Client: One aspartate, on a helix near the target's N-terminus, is ringed by light-chain residues of my antibody Fv. The target is a DUF427 domain-containing protein from Kordiimonadaceae.

Target: MTAKNSGPGYKDYPDHSVELIPLPGKVQVTALGKVIAVSSAALRVEESRYPPVIYVPRTDVDFKALVENDHSTYCPFKGEARYWNIRVGNDFLGSAVWGYDTPYDEVAALKDYVAFYADKVDEISVDGIAQ

Starting design: VH: EVQLVESGGGLVQPGGSLRLSCAASGFDFDLYDMVWVRQAPGKGLEWVAFISHIQGATYYADTMKGRFTISRDNSKNTLYLQMNSLRAEDTAVYYCTRWDDDGKDSDVWGQGTLVTVSS VL: DIQMTQSPSSLSASVGDRVTITCSASSSITFLYWYQQKPGKSPKPWIYRATNLQSGVPSRFSGSGSGTDFTLTISSLQPEDFATYYCQHRVLPLITFGQGTKVEIK

Predicted starting complex, target first:
Amino acid sequence: MTAKNSGPGYKDYPDHSVELIPLPGKVQVTALGKVIAVSSAALRVEESRYPPVIYVPRTDVDFKALVENDHSTYCPFKGEARYWNIRVGNDFLGSAVWGYDTPYDEVAALKDYVAFYADKVDEISVDGIAQ
Amino acid sequence: EVQLVESGGGLVQPGGSLRLSCAASGFDFDLYDMVWVRQAPGKGLEWVAFISHIQGATYYADTMKGRFTISRDNSKNTLYLQMNSLRAEDTAVYYCTRWDDDGKDSDVWGQGTLVTVSS
Amino acid sequence: DIQMTQSPSSLSASVGDRVTITCSASSSITFLYWYQQKPGKSPKPWIYRATNLQSGVPSRFSGSGSGTDFTLTISSLQPEDFATYYCQHRVLPLITFGQGTKVEIK
């Protein structure tokens, strides 16, 4: 398979790995006292030199609790990340959610997912076990 | 507006310890990876340590040999460098930095804090 | 790890000269940056992604190169350009600086 929109970081580090691994079990994310995501279809993303990160299908996230913002960051292996705030009632968590709307070909599936800042949300659990 | 301000440098004897702090302002600190870079007098720039904004993953230059610990406190917008078992060759100006690979935000460097390791 | 070698280590030049500084990587890279540093000051970002001038950098500066060989060029050296220039490769968390090139007045 030939990637047409390949991450430029792979030129510098051809052995860099980003693996999208189906995560067995039920993922639940709680923020500001509310369950904002529940999924049996999450991914565990294993990337060279970084701890694993759980990504949850966007369809399994309560997007009514998510508020778009203008923040963005860049990864030379995954692409440009965009961010959301979490709002529940009058409470607010700035830039607590990120995702890739147009990821590089190597991680194309990530476009349908988001990830959560573990330090900002109340809990991310898998089958009831805090992560 | 965007600022990084280092503090905690000074004179210390070999074998001693110091903790450097870097106060961040004017940006959402917890969304950025942070880096320490040092420069010995009259010498070039040397990377020291990296801490990720996601889950706090850390990486160190080999020359630190487990003597330095980078950490962050996002509630205080502060980056730290704990330096133990200091040696004369650790004498340098230490810079706190935030970098942006895509050019959307400018790279940010603090003004540096001088650490002198001398008897 | 990728290693960066700058050449020359220092040079002397006159106002108005064309100056070229090279930076060589141990293997092919894309993410190459340049910094300008004056004595007693922190480094200033100068060129990002090999060819893009940071805001406020005079148009007499340019960056070029790809693969393993990169250059910073000053088309007509000015008094304020006497400084040390560093190249940097970074793909976080991995970061490598070149040794620096000192540009001195002749």

Consultant: Every structure and outcome here is a computed prediction, with no experiment behind it. That aspartate is target D12. HC and LC mark the antibody's heavy and light chains, each numbered sequentially, and the parent is the best design so far.

Client: Take HC D33Y with LC L94N. The first position has no steady target contact; the second, in CDR-L3, rests against target Y13 and R49. Is this design a poorer binder than the parent?

Consultant: Yes, it is predicted to be far poorer, with no reliable pose. Asparagine may lose leucine's nonpolar contact, or tyrosine may crowd its neighbors; the two effects can't be separated. The parent stays.

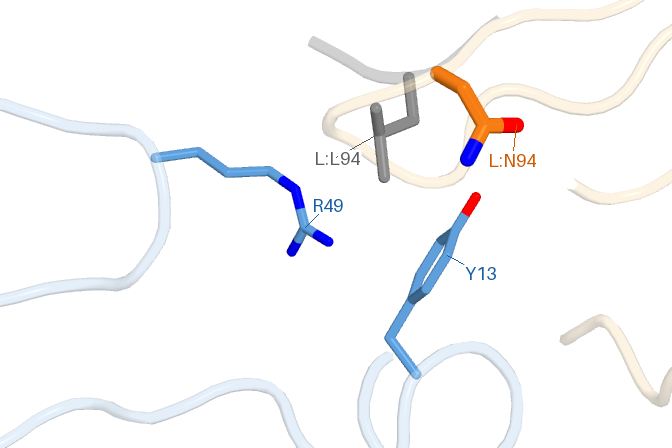
LC L94N overlaid on the parent's pose near target Y13 and R49, with the old side chain gray, the new one orange and target residues blue. Dashes in these pictures mark polar contacts in a single prediction; the text counts only contacts that most of the models share.

Client: HC I54 in CDR-H2 touches target W98. LC F31 in CDR-L1 meets target P8, Y74 and P76, and its backbone hydrogen-bonds to D12. In which direction do HC I54L and LC F31Y push binding?

Consultant: Sharply downward, in the prediction, and the complex becomes uncertain. Both mutations look conservative, but shifted branching or an added hydroxyl could upset a close fit.

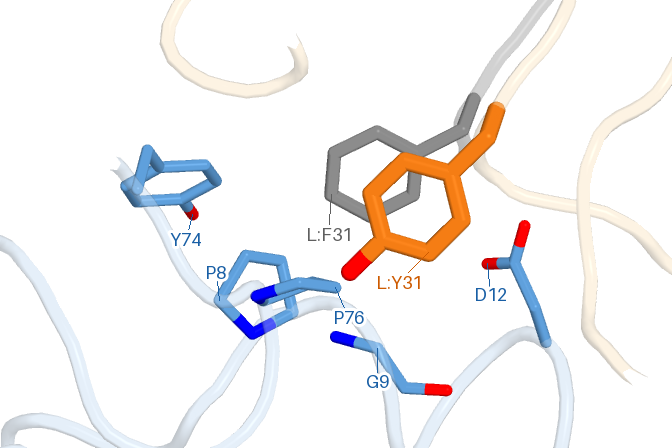
LC F31Y overlaid on the parent's pose, with target P8, G9, D12, Y74 and P76.

Client: HC K104 in CDR-H3 forms a salt bridge with target E80. If HC K104T were built, would it beat the parent?

Consultant: Probably not; it is expected to fall far short. No dependable pose emerges. Threonine is short and neutral, so losing the charge pair is a plausible cause.

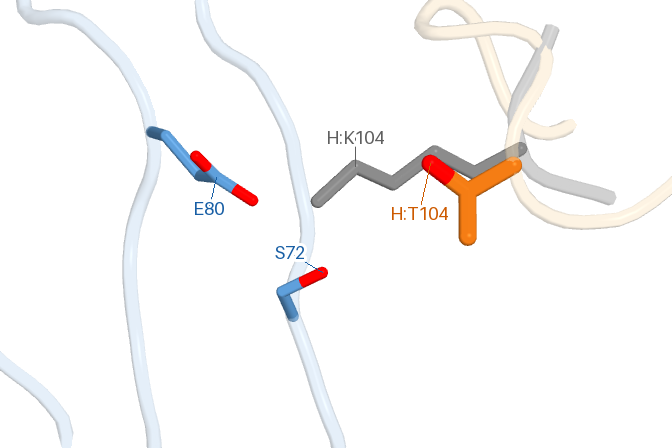
HC K104T beside target S72 and E80.

Client: Briefly: HC I54W alone, at the contact with target W98, and binding?

Consultant: Predicted to impair it severely. The antibody has no settled placement, perhaps because an indole is too large for the space isoleucine fills.

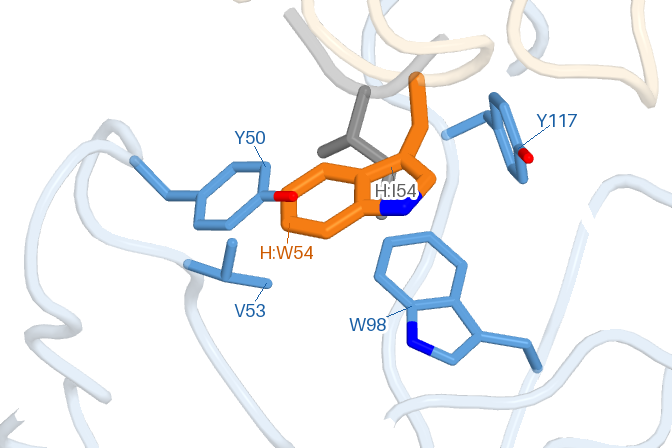
HC I54W with target Y50, V53, W98 and Y117.

Client: HC D101 in CDR-H3 only grazes target Y74 and P76. Is HC D101L predicted to improve on the parent?

Consultant: Yes, an improvement, and it becomes the parent. Leucine lies against target Y74, where a nonpolar side chain plausibly suits the aromatic ring.

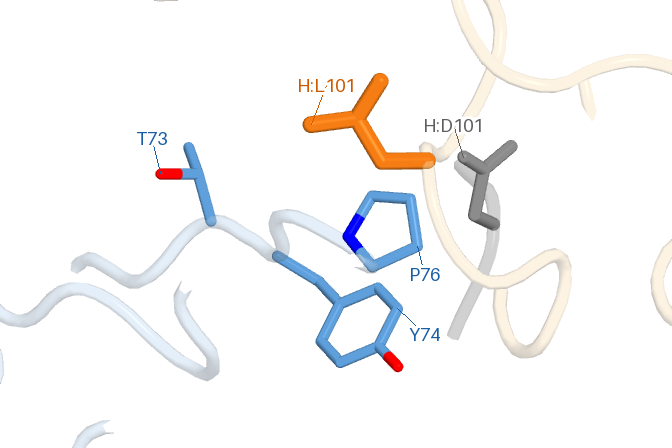
HC D101L near target T73, Y74 and P76.

Client: LC F31I replaces the ring lying among target P8, Y74 and P76. Is that a poorer binder?

Consultant: Yes, far poorer as modelled, and without a trustworthy pose. Aromatic rings stack well on prolines, and isoleucine probably can't span this patch despite being hydrophobic.

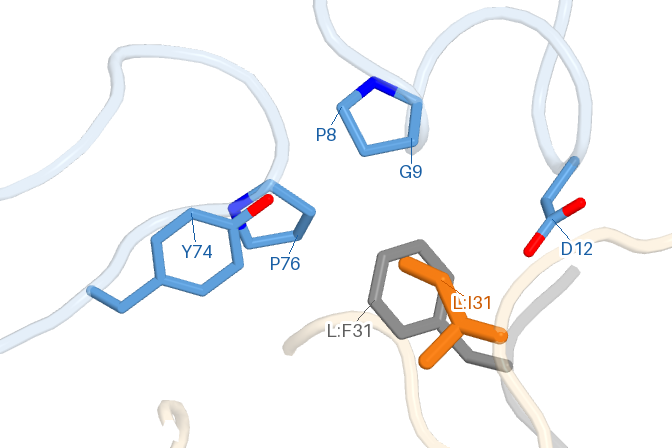
LC F31I with target P8, G9, D12, Y74 and P76.

Client: HC W99 in CDR-H3 makes no consistent target contact. Which way does HC W99L push binding?

Consultant: Upward, by prediction, so it joins the parent. Leucine makes no consistent contact either, though LC H89 switches its hydrogen bond from target D12 to Y13. The contacts don't clearly explain the gain; the loops may settle differently.

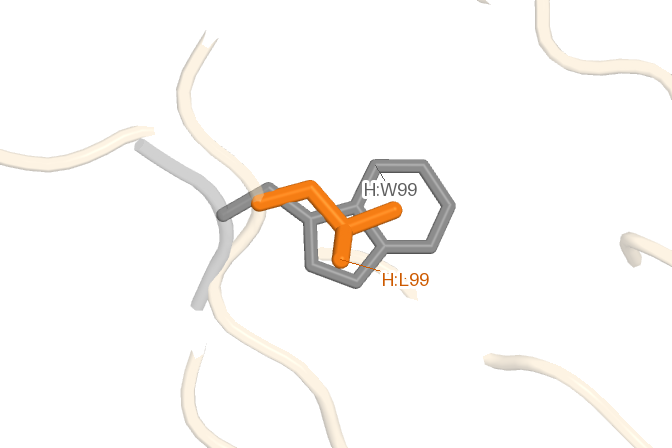
HC W99L, with no target residue close enough to draw.

Client: HC D102, in the same loop, leans on target Y74. Would an HC D102Y design outdo the parent?

Consultant: Probably not; they are predicted to be about even. Tyrosine touches the same target residue, and its ring apparently adds little. The aspartate stays.

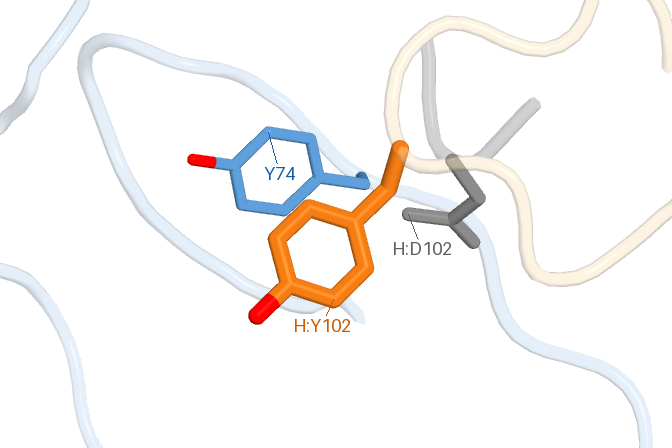
HC D102Y beside target Y74.

Client: HC F50 and HC S52 in CDR-H2 just brush target Y50 in this parent. Briefly: HC F50I plus HC S52K, and binding?

Consultant: A large predicted loss. Lysine contacts target Y50 and hydrogen-bonds to it, while isoleucine has no steady contact. Removing the ring or partly burying a charge may cost more than that bond repays.

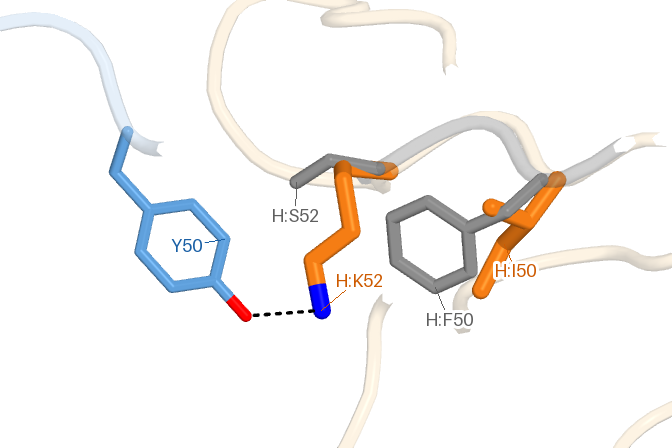
HC S52K and HC F50I around target Y50.

Client: HC L101 now touches target Y74 and P76. LC T30 in CDR-L1 touches target K11 and hydrogen-bonds to D12 through both backbone and side chain. Is the reversion HC L101D, together with LC T30D, an improvement?

Consultant: Yes, a predicted improvement, and both carry forward. LC D30 keeps the backbone bond and trades the side-chain bond for a salt bridge with target K11. HC D101 contacts target P76, and LC H89 bonds to target D12 again. The new charge pair is a likely contributor, but no design isolates it.

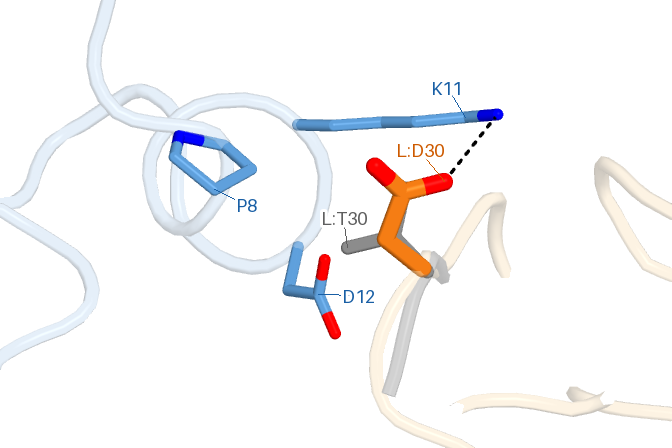
LC T30D with target P8, K11 and D12.

Client: HC Y59 in CDR-H2 lies along target R49 and hydrogen-bonds to its backbone. LC F31 now covers target P8, G9, D12, Y74 and P76. Do HC Y59G and LC F31S make a poorer binder?

Consultant: Yes, a much poorer one is predicted, with no credible pose. Each mutation removes an interface ring, and such small replacements probably leave gaps.

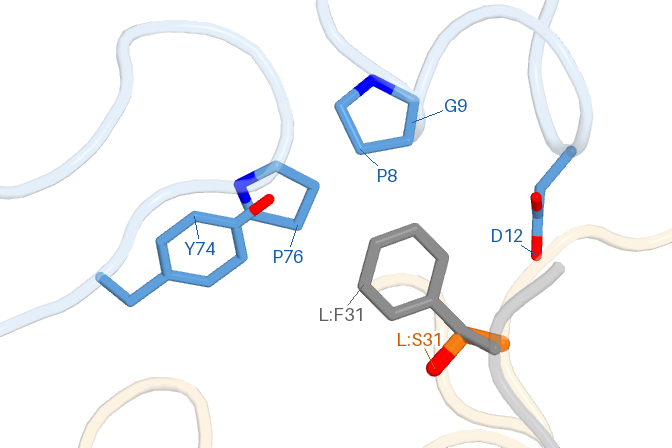
LC F31S overlaid on the parent's pose, with target P8, G9, D12, Y74 and P76.

Client: LC V91 in CDR-L3 nestles among target D12, Y13, P76 and F77. In which direction does LC V91L push binding?

Consultant: Downward, as computed. Leucine keeps those contacts and also reaches target G9, so its extra length may strain a space that valine already fills.

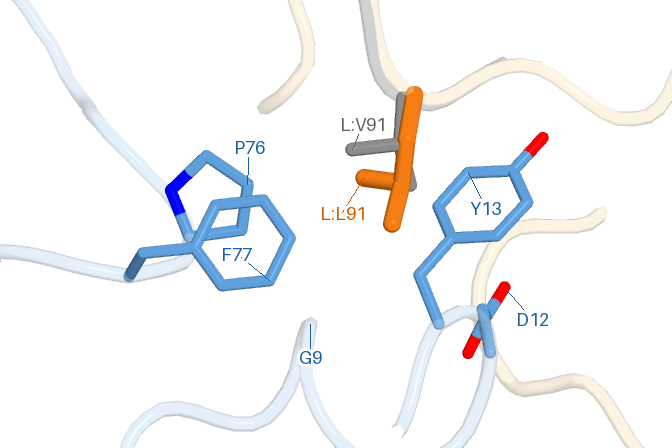
LC V91L among target G9, D12, Y13, P76 and F77.

Client: HC Y32 in CDR-H1 touches target H71, and LC P93 in CDR-L3 sits against target R49 and Y50. Would a design with HC Y32N and LC P93S beat the parent?

Consultant: Probably not; its predicted binding falls far short. Asparagine loses target H71, and although serine hydrogen-bonds to target R49, the backbone bond from LC L92 to target Y50 disappears. CDR-H3 contacts shift too. Either mutation could be responsible.

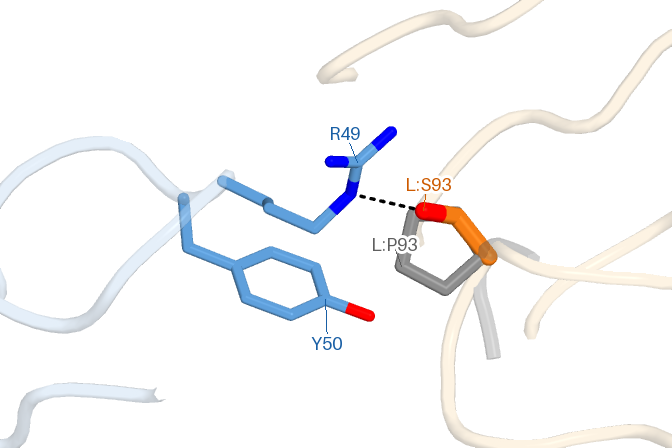
LC P93S beside target R49 and Y50.

Client: Briefly: LC P93I alone, at that same contact with target R49 and Y50?

Consultant: Expected to impair binding greatly. Isoleucine still touches both, yet LC L92 again loses its backbone bond, and CDR-H3 loses contacts with target Y74 and P76. Proline's rigidity probably holds CDR-L3 in shape.

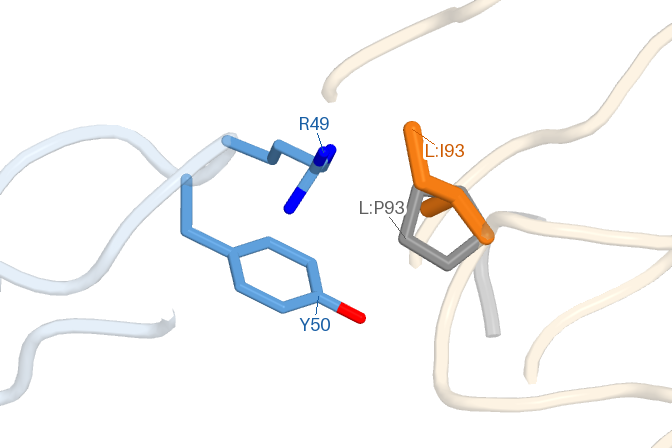
LC P93I beside target R49 and Y50.

Client: LC L92 bonds to target Y50 through its backbone. Is LC L92G predicted to be an improvement?

Consultant: No, a large step backward, leaving the pose unresolved. Glycine could form the same bond, but it may make the loop too flexible to present it.

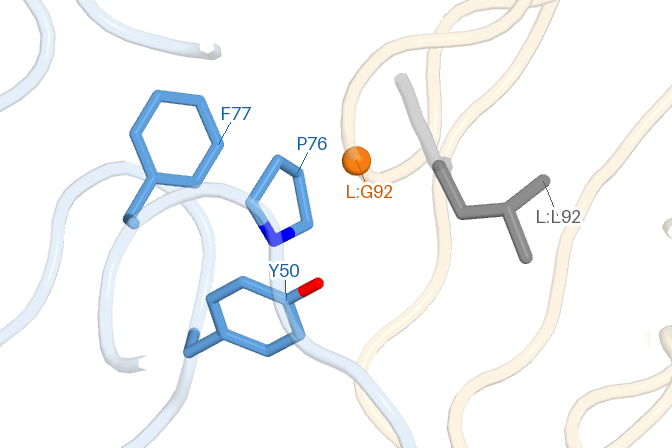
LC L92G near target Y50, P76 and F77.

Client: LC V91L with LC L92G changes both the valine against target D12, Y13, P76 and F77 and the leucine bonded to target Y50. Is this a poorer binder than the parent?

Consultant: Yes, far poorer in the prediction, with no convincing pose. Each mutation is unfavorable alone, and moving the leucine one position earlier apparently offers no rescue.

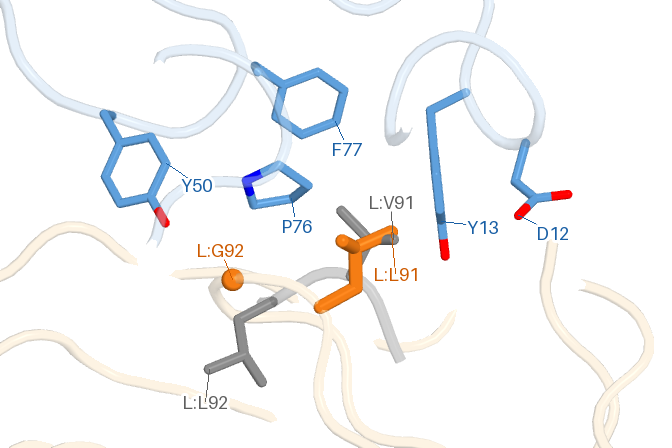
LC V91L and LC L92G with target D12, Y13, Y50, P76 and F77.

Client: Which design is best overall?

Consultant: The one carrying HC W99L and LC T30D, with HC D101 restored. It is predicted to bind far better than the start, with a confidently modelled interface.

Final design: VH: EVQLVESGGGLVQPGGSLRLSCAASGFDFDLYDMVWVRQAPGKGLEWVAFISHIQGATYYADTMKGRFTISRDNSKNTLYLQMNSLRAEDTAVYYCTRLDDDGKDSDVWGQGTLVTVSS VL: DIQMTQSPSSLSASVGDRVTITCSASSSIDFLYWYQQKPGKSPKPWIYRATNLQSGVPSRFSGSGSGTDFTLTISSLQPEDFATYYCQHRVLPLITFGQGTKVEIK

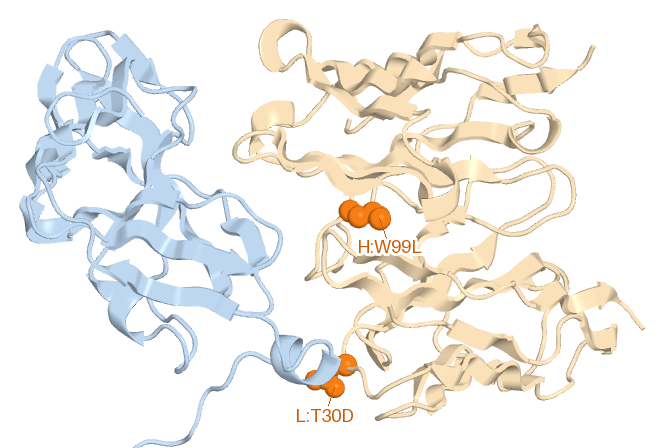
The final complex, with the target pale blue, the binder pale orange and side chains that differ from the start as orange spheres.

Client: What does this target want from a binder?

Consultant: The predictions favor a closely fitted light chain around target D12: an acid at LC 30 facing target K11, phenylalanine at LC 31 against target P8, Y74 and P76, and compact valine at LC 91. They also favor LC L92 and LC P93, which probably position the backbone bond to target Y50.

On the heavy chain, they favor isoleucine at HC 54 against target W98, and leucine over tryptophan at HC 99. The rings at HC 32, 50 and 59 seem worth keeping, though that evidence comes from paired mutations. HC K104 also seems worth keeping, even though its salt bridge is absent from the final interface. HC 101 accepts aspartate or leucine, and HC 102 aspartate or tyrosine.

They disfavor stripping interface rings, enlarging side chains that already fit, and loosening CDR-L3, even when a new hydrogen bond appears in exchange.